# A minibinder against a Chloroflexota virulence factor domain-containing protein

The target is a virulence factor domain-containing protein from Chloroflexota, possibly a single domain of it.

Target sequence: MTINIRIMYWKEIPLQVEGVEGSNRNSFTLDSRFQEAADAIAMFDGSYGSDAYLDGFQWKEHGTFEGDLDTVVNLKLKEINERMPENFVSILRDLIKKNKRNPSPGSIDYLWNENG

Starting binder sequence: NERRERLARAKRTYERAEAALKAYLREHGFDPELADAPYRDVDWPGLDLDELGTHMFRYRISRFQFERALEAAQ

All structures and effects of sequence changes here are computer predictions, not measurements.

## Helices 1 and 3

The variant with binder changes Ala10→Ser, Phe57→Trp, Ile61→Tyr and Gln65→Leu is predicted to perform far worse than the starting design. Originally, Ile61 rests on target Tyr53 and Leu54, and Gln65 hydrogen-bonds to the backbone of target Gly49, which a leucine side chain cannot do. The variant has no reliable placement, and no single change can be blamed.

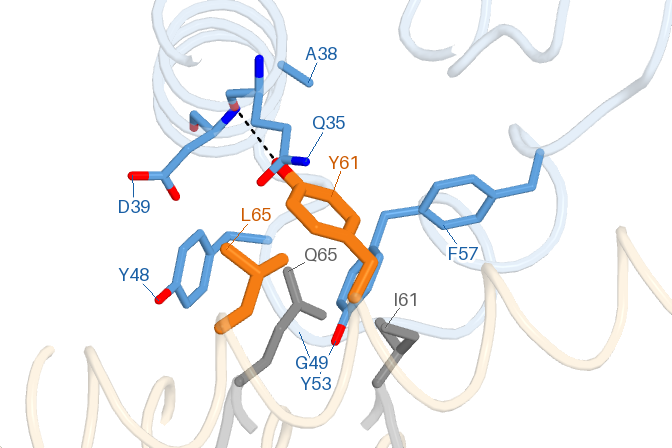
Gln65→Leu and Ile61→Tyr near target Tyr48, Gly49 and Tyr53, with old side chains gray, new ones orange and target residues blue. The close-ups each come from a single predicted structure, whose polar contacts are dashed; the text counts only contacts that most of the models share.

For predicted binding, combining Arg6→Lys, Phe57→Glu, Arg58→Lys and Ile61→Leu is highly detrimental. In the starting design, binder Phe57 meets the target's own Phe57, and Arg58 forms salt bridges with target Asp51 and Asp55. Putting a charge in place of an aromatic contact may be costly, but no dependable complex emerges to check this against.

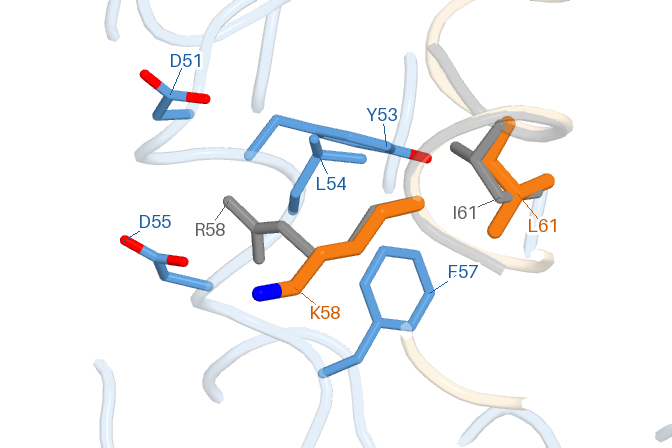
Ile61→Leu and Arg58→Lys, laid onto the earlier pose, near target Asp51, Tyr53, Leu54 and Asp55.

With Thr13→Ile in helix 1, the modeled interface binds far worse. Threonine hydrogen-bonds to the backbone of target Gly49, while isoleucine lies against target Tyr48, Gly49, Tyr53 and Leu54 in a different pose. The starting arrangement may depend on the lost hydroxyl.

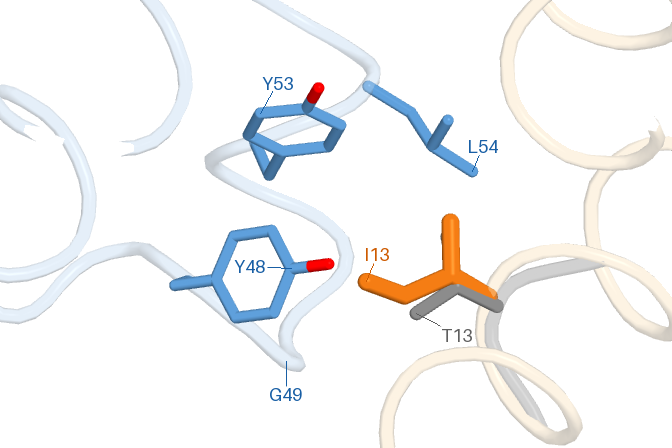
Thr13→Ile near target Tyr48, Gly49, Tyr53 and Leu54, with the old binder laid onto the new pose.

## The middle of helix 3

Ile61→Phe is predicted to enhance affinity and becomes the best design so far. The pose shifts: where isoleucine touched target Tyr53 and Leu54, phenylalanine sits against Leu15, Thr29, Gln35 and Phe57, with its backbone hydrogen-bonded to Gln35. The broad ring probably fills this largely nonpolar site well. Helix 1 adjusts too, with binder Arg12 replacing Thr13 as the hydrogen-bond partner of target Gly49.

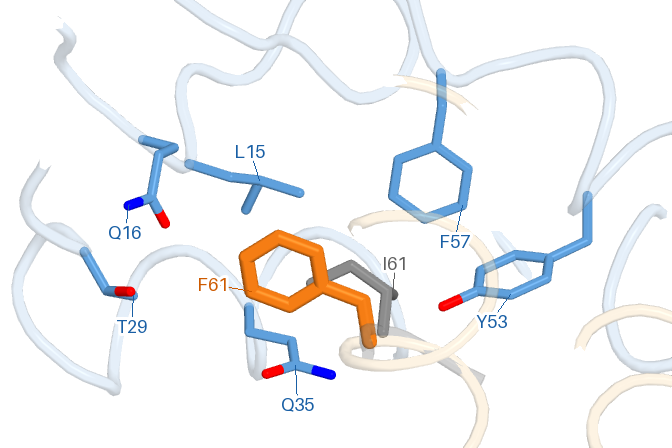
Ile61→Phe near target Leu15, Thr29, Gln35 and Phe57, with the old binder laid onto the new pose.

Benchmarked against the best design so far, Phe61→Leu ranks far lower for predicted binding. The ring's contacts give way to an unsettled complex. Leucine is also hydrophobic, so the site seems to need phenylalanine's size or flat shape as well. Phe61 stays.

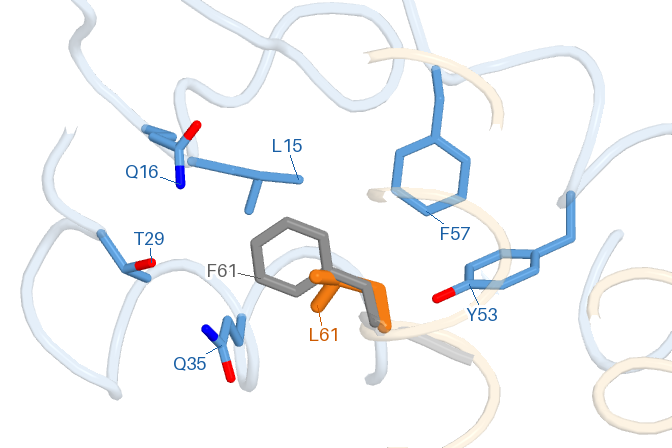
Phe61→Leu near target Leu15, Thr29, Gln35 and Phe57.

Phe57→Ala in the binder appears in the model to enhance binding and is carried forward. In the shifted pose, the ring lies against target Met8, Gln16 and Trp59; alanine keeps only Met8, while binder Arg40 gains contact with target Asn26. A smaller side chain may let the helix seat more comfortably, despite touching less.

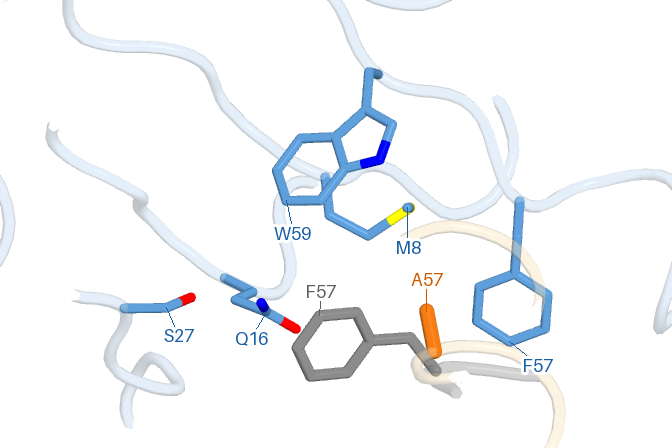
Binder Phe57→Ala near target Met8, Gln16 and Trp59.

## Along both helices and the loop

Against the target, the variant with Arg9→Gln, Arg16→Lys, Thr54→Val and Phe64→Lys is predicted to outperform the best design so far, and all four changes are kept. Lys16 preserves the salt bridge to target Asp51 and adds contact with Leu54. Gln9 still meets target Tyr48 and Gly49, Lys64 still meets Gln35, and Val54 remains peripheral. Elsewhere, binder Thr13 reaches target Tyr53 and binder Ala57 reaches target Phe57. The gain may reflect a closer overall fit, but belongs to the group.

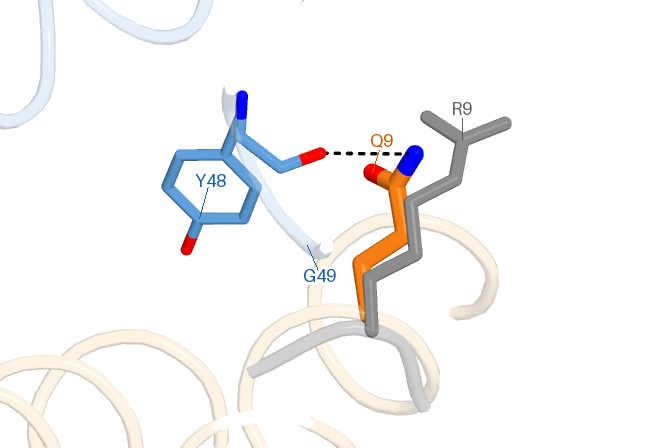
Arg9→Gln beside target Tyr48 and Gly49.

For predicted binding, Arg68→Gln in helix 3 is neutral, so arginine stays. Arginine rests on target Glu36 and forms a salt bridge with Asp39, whereas glutamine only grazes them. That charge pair seems dispensable, perhaps because water competes for it.

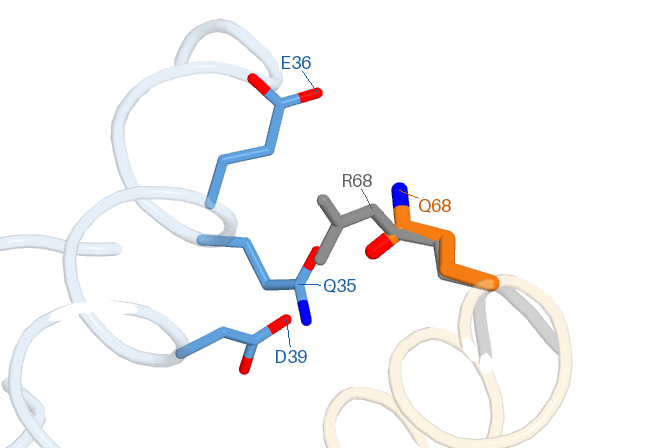
Arg68→Gln near target Gln35, Glu36 and Asp39.

With Thr13→Ile, Pro45→Thr, Leu49→Arg and Arg60→Ile, the modeled interface binds about as well as before, and the set is not adopted. Ile13 matches threonine's contacts with target Gly49, Ser50, Tyr53 and Leu54. Thr13 no longer supplies a hydrogen bond in this pose, which may explain why isoleucine is now tolerated, although the other changes could compensate. Arg49 brings a like charge near target Arg25, and binder positions 45 and 60 make no lasting contact.

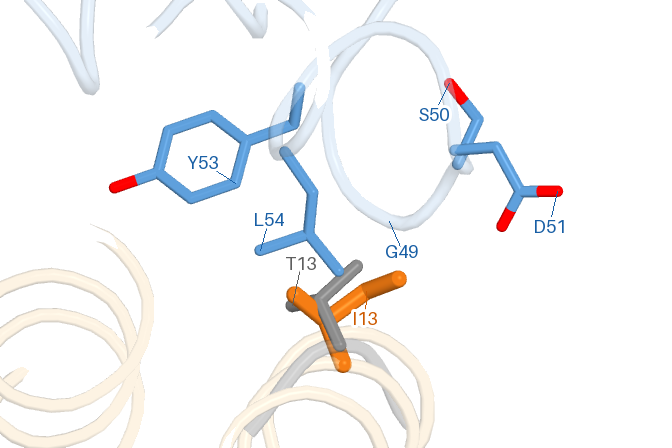
Thr13→Ile near target Gly49, Ser50, Tyr53 and Leu54.

Binder Arg6→Thr, in helix 1, is predicted to be affinity-neutral and is not kept. Arginine lies across target Met43 and Tyr48, while the shorter threonine reaches only Tyr48. The Met43 contact apparently adds little by itself.

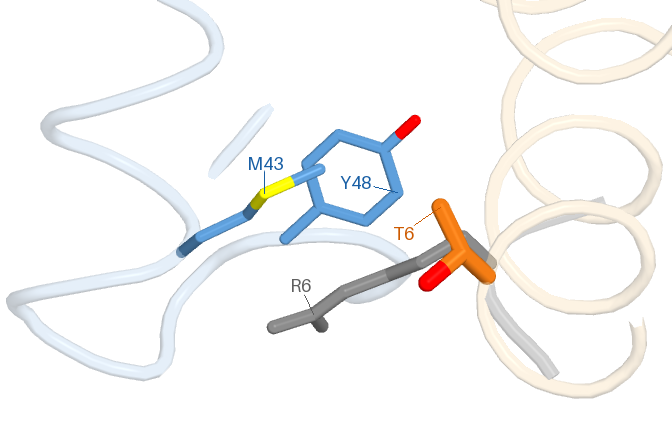
Binder Arg6→Thr near target Met43 and Tyr48.

Benchmarked against the best design so far, Val54→Ala in helix 3 ranks about equally for predicted binding, and valine stays. Valine only brushes target Met8, Phe57 and Trp59, and alanine still brushes Met8 and Trp59, so there is probably little packing to lose.

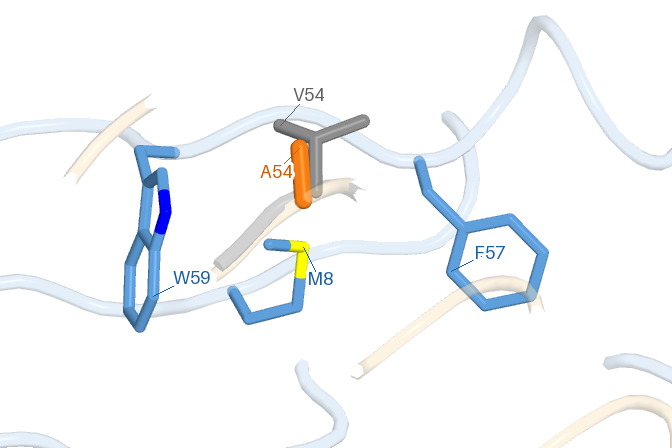
Val54→Ala near target Met8, Phe57 and Trp59.

## Facing the target's Tyr48 to Phe57 stretch

Together, Gln9→Met, Lys16→Tyr, Arg58→Met and Ser62→Ile appear in the model to impair binding severely, leaving no credible pose. The set removes Lys16's salt bridge to target Asp51 and Arg58's hydrogen bond to the backbone of target Leu54. It also adds bulk where Ser62 skims target Tyr53 and Leu54. Any of these could contribute.

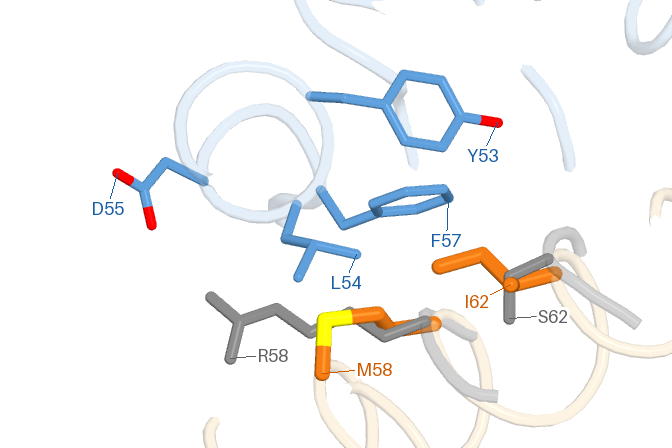
Arg58→Met and Ser62→Ile near target Tyr53, Leu54, Asp55 and Phe57.

Against the target, the variant with Ala10→Leu, Arg12→Glu, Arg58→Leu and Arg68→Met is predicted to perform far worse than the best design so far. No position on the target is convincing. Arg12 and Arg58 had donated hydrogen bonds to the target backbone at Gly49 and Leu54, which their replacements cannot, and losing three arginines may suit this acidic surface poorly. The individual effects remain unresolved.

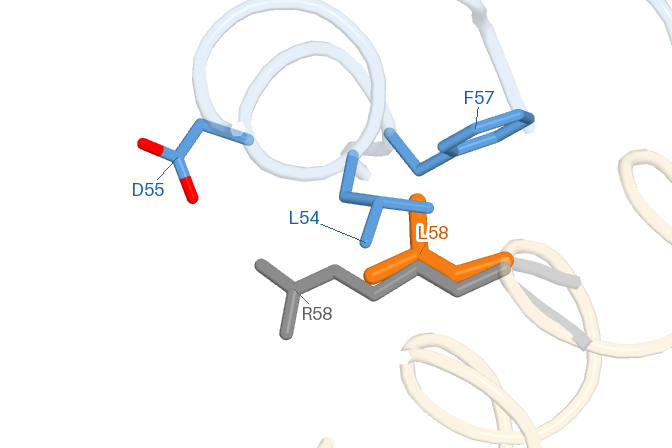
Arg58→Leu, laid onto the earlier pose, near target Leu54, Asp55 and Phe57.

## The loop and the ends of helix 3

For predicted binding, combining Tyr39→Val, Arg40→Asn, Leu49→Arg and Lys64→Glu is neutral, and none is kept. In the binder loop, Val39 loses a faint contact, while Asn40 trades a hydrogen bond with target Asn26 for one to the Ser27 backbone. Arg49 again sits by target Arg25, and Glu64 hardly reaches target Gln35. These margins seem tolerant, even of a nearby like charge.

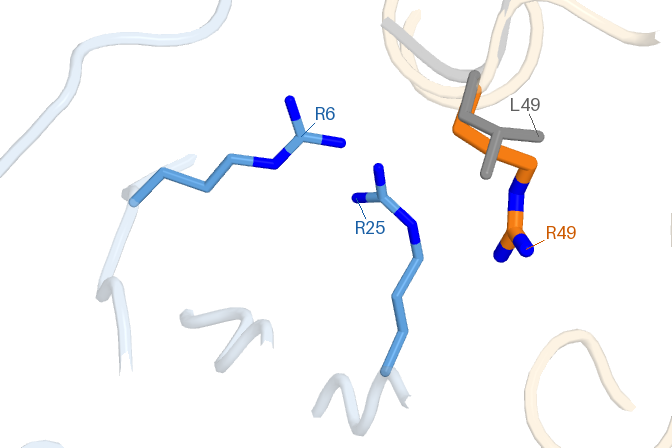
Leu49→Arg near target Arg6 and Arg25.

With Lys64→Asp, the modeled interface binds essentially no differently, so lysine stays. The short aspartate gives up most of lysine's contact with target Gln35, while binder Arg68 gains a hydrogen bond to that residue. Position 64 appears to need no particular charge.

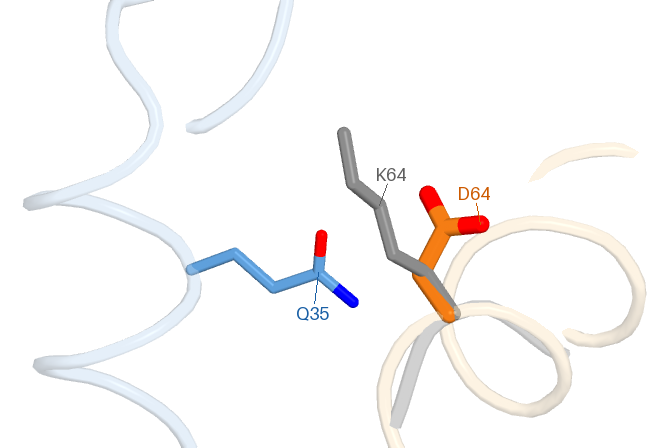
Lys64→Asp beside target Gln35.

Arg40→Asn alone is predicted to be affinity-neutral and is not adopted. Asparagine keeps the hydrogen bond to target Asn26 and adds one to the Ser27 backbone, while the binder backbone at Tyr39 and Val42 bonds to target Arg25. The extra bonds bring no clear gain, possibly because they only replace bonds to water.

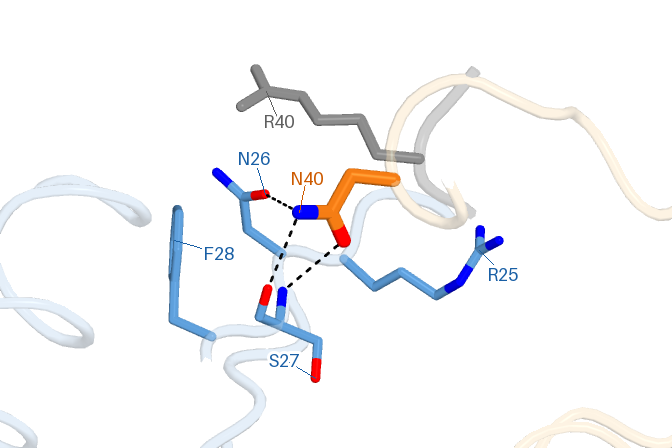
Arg40→Asn near target Arg25, Asn26 and Ser27.

## Around the target's Tyr48

Benchmarked against the best design so far, the variant with Arg6→Tyr, Tyr39→Thr, Ala57→Gly and Ser62→Arg ranks far lower for predicted binding. It finds no well-defined pose. Binder Arg6 had lain on target Met43 and Tyr48, and Ala57 on target Met8 and Phe57. Glycine removes that methyl group and may loosen helix 3, while Arg62 may crowd target Tyr53 and Leu54, but neither explanation is tested alone.

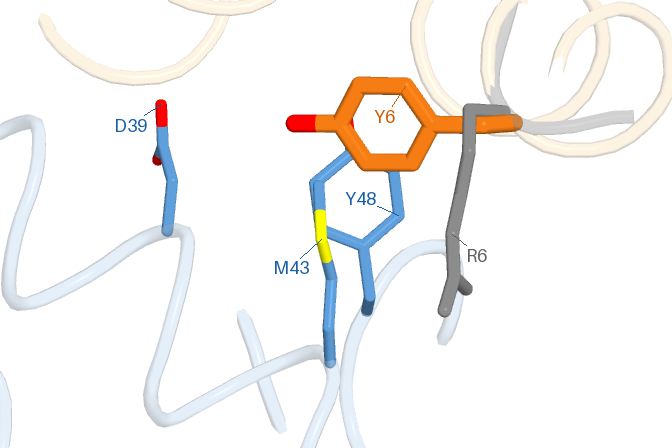
Binder Arg6→Tyr, laid onto the earlier pose, near target Asp39, Met43 and Tyr48.

Ala10→Leu alone appears in the model to impair binding and is dropped. Both side chains touch target Tyr48, but with leucine, binder Arg6 loses target Met43, Gln9 loses Tyr48 and Thr13 loses Ser50. The larger side chain probably props helix 1 away from the surface.

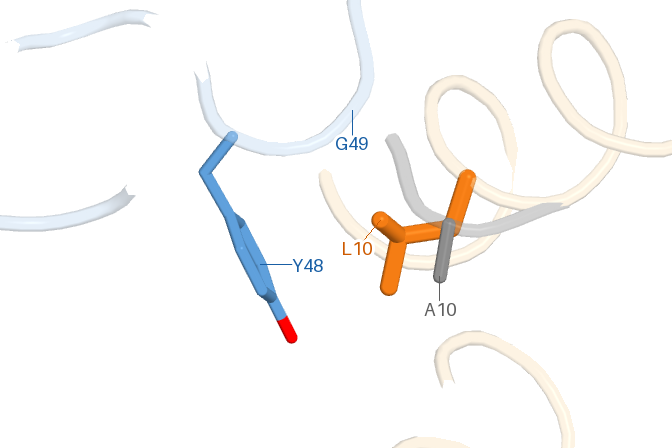
Ala10→Leu beside target Tyr48 and Gly49.

## The complex as a whole

The best design overall carries Arg9→Gln, Arg16→Lys, Thr54→Val, Phe57→Ala, Ile61→Phe and Phe64→Lys. It is predicted to bind far better than the starting design, with a confidently modeled interface.

Final binder sequence: NERRERLAQAKRTYEKAEAALKAYLREHGFDPELADAPYRDVDWPGLDLDELGVHMARYRFSRKQFERALEAAQ

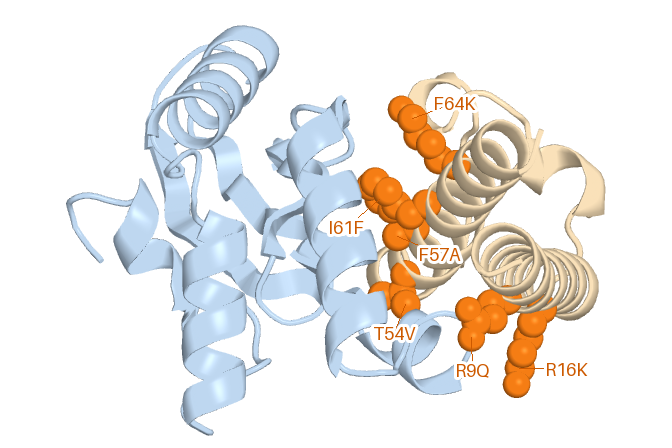
The final complex, with the target pale blue, the binder pale orange and side chains that differ from the start as orange spheres.

## What the target wants

The predictions favor phenylalanine at binder position 61, set against target Leu15, Thr29, Gln35 and Phe57, with alanine at position 57 beside target Met8. Along helix 1, they favor a small residue at position 10 against target Tyr48, with Thr13 lying on Gly49, Ser50, Tyr53 and Leu54.

The favored design also keeps polar links: Arg12 and Arg58 to the target backbone, Lys16 to target Asp51, Asp50 to target Arg6, and Gln65 to target Asp39. These are sensible to preserve, though none is changed on its own. Binder positions 6, 40, 54, 64 and 68 each tolerate the single change tried on this design, and extra hydrogen bonds from the loop bring no predicted gain.

The predictions argue against smaller aliphatic residues at 61, phenylalanine at 57 and bulk at 10. More tentatively, they disfavor replacing several of the positive, hydrogen-bonding side chains at 12, 16 and 58 at once.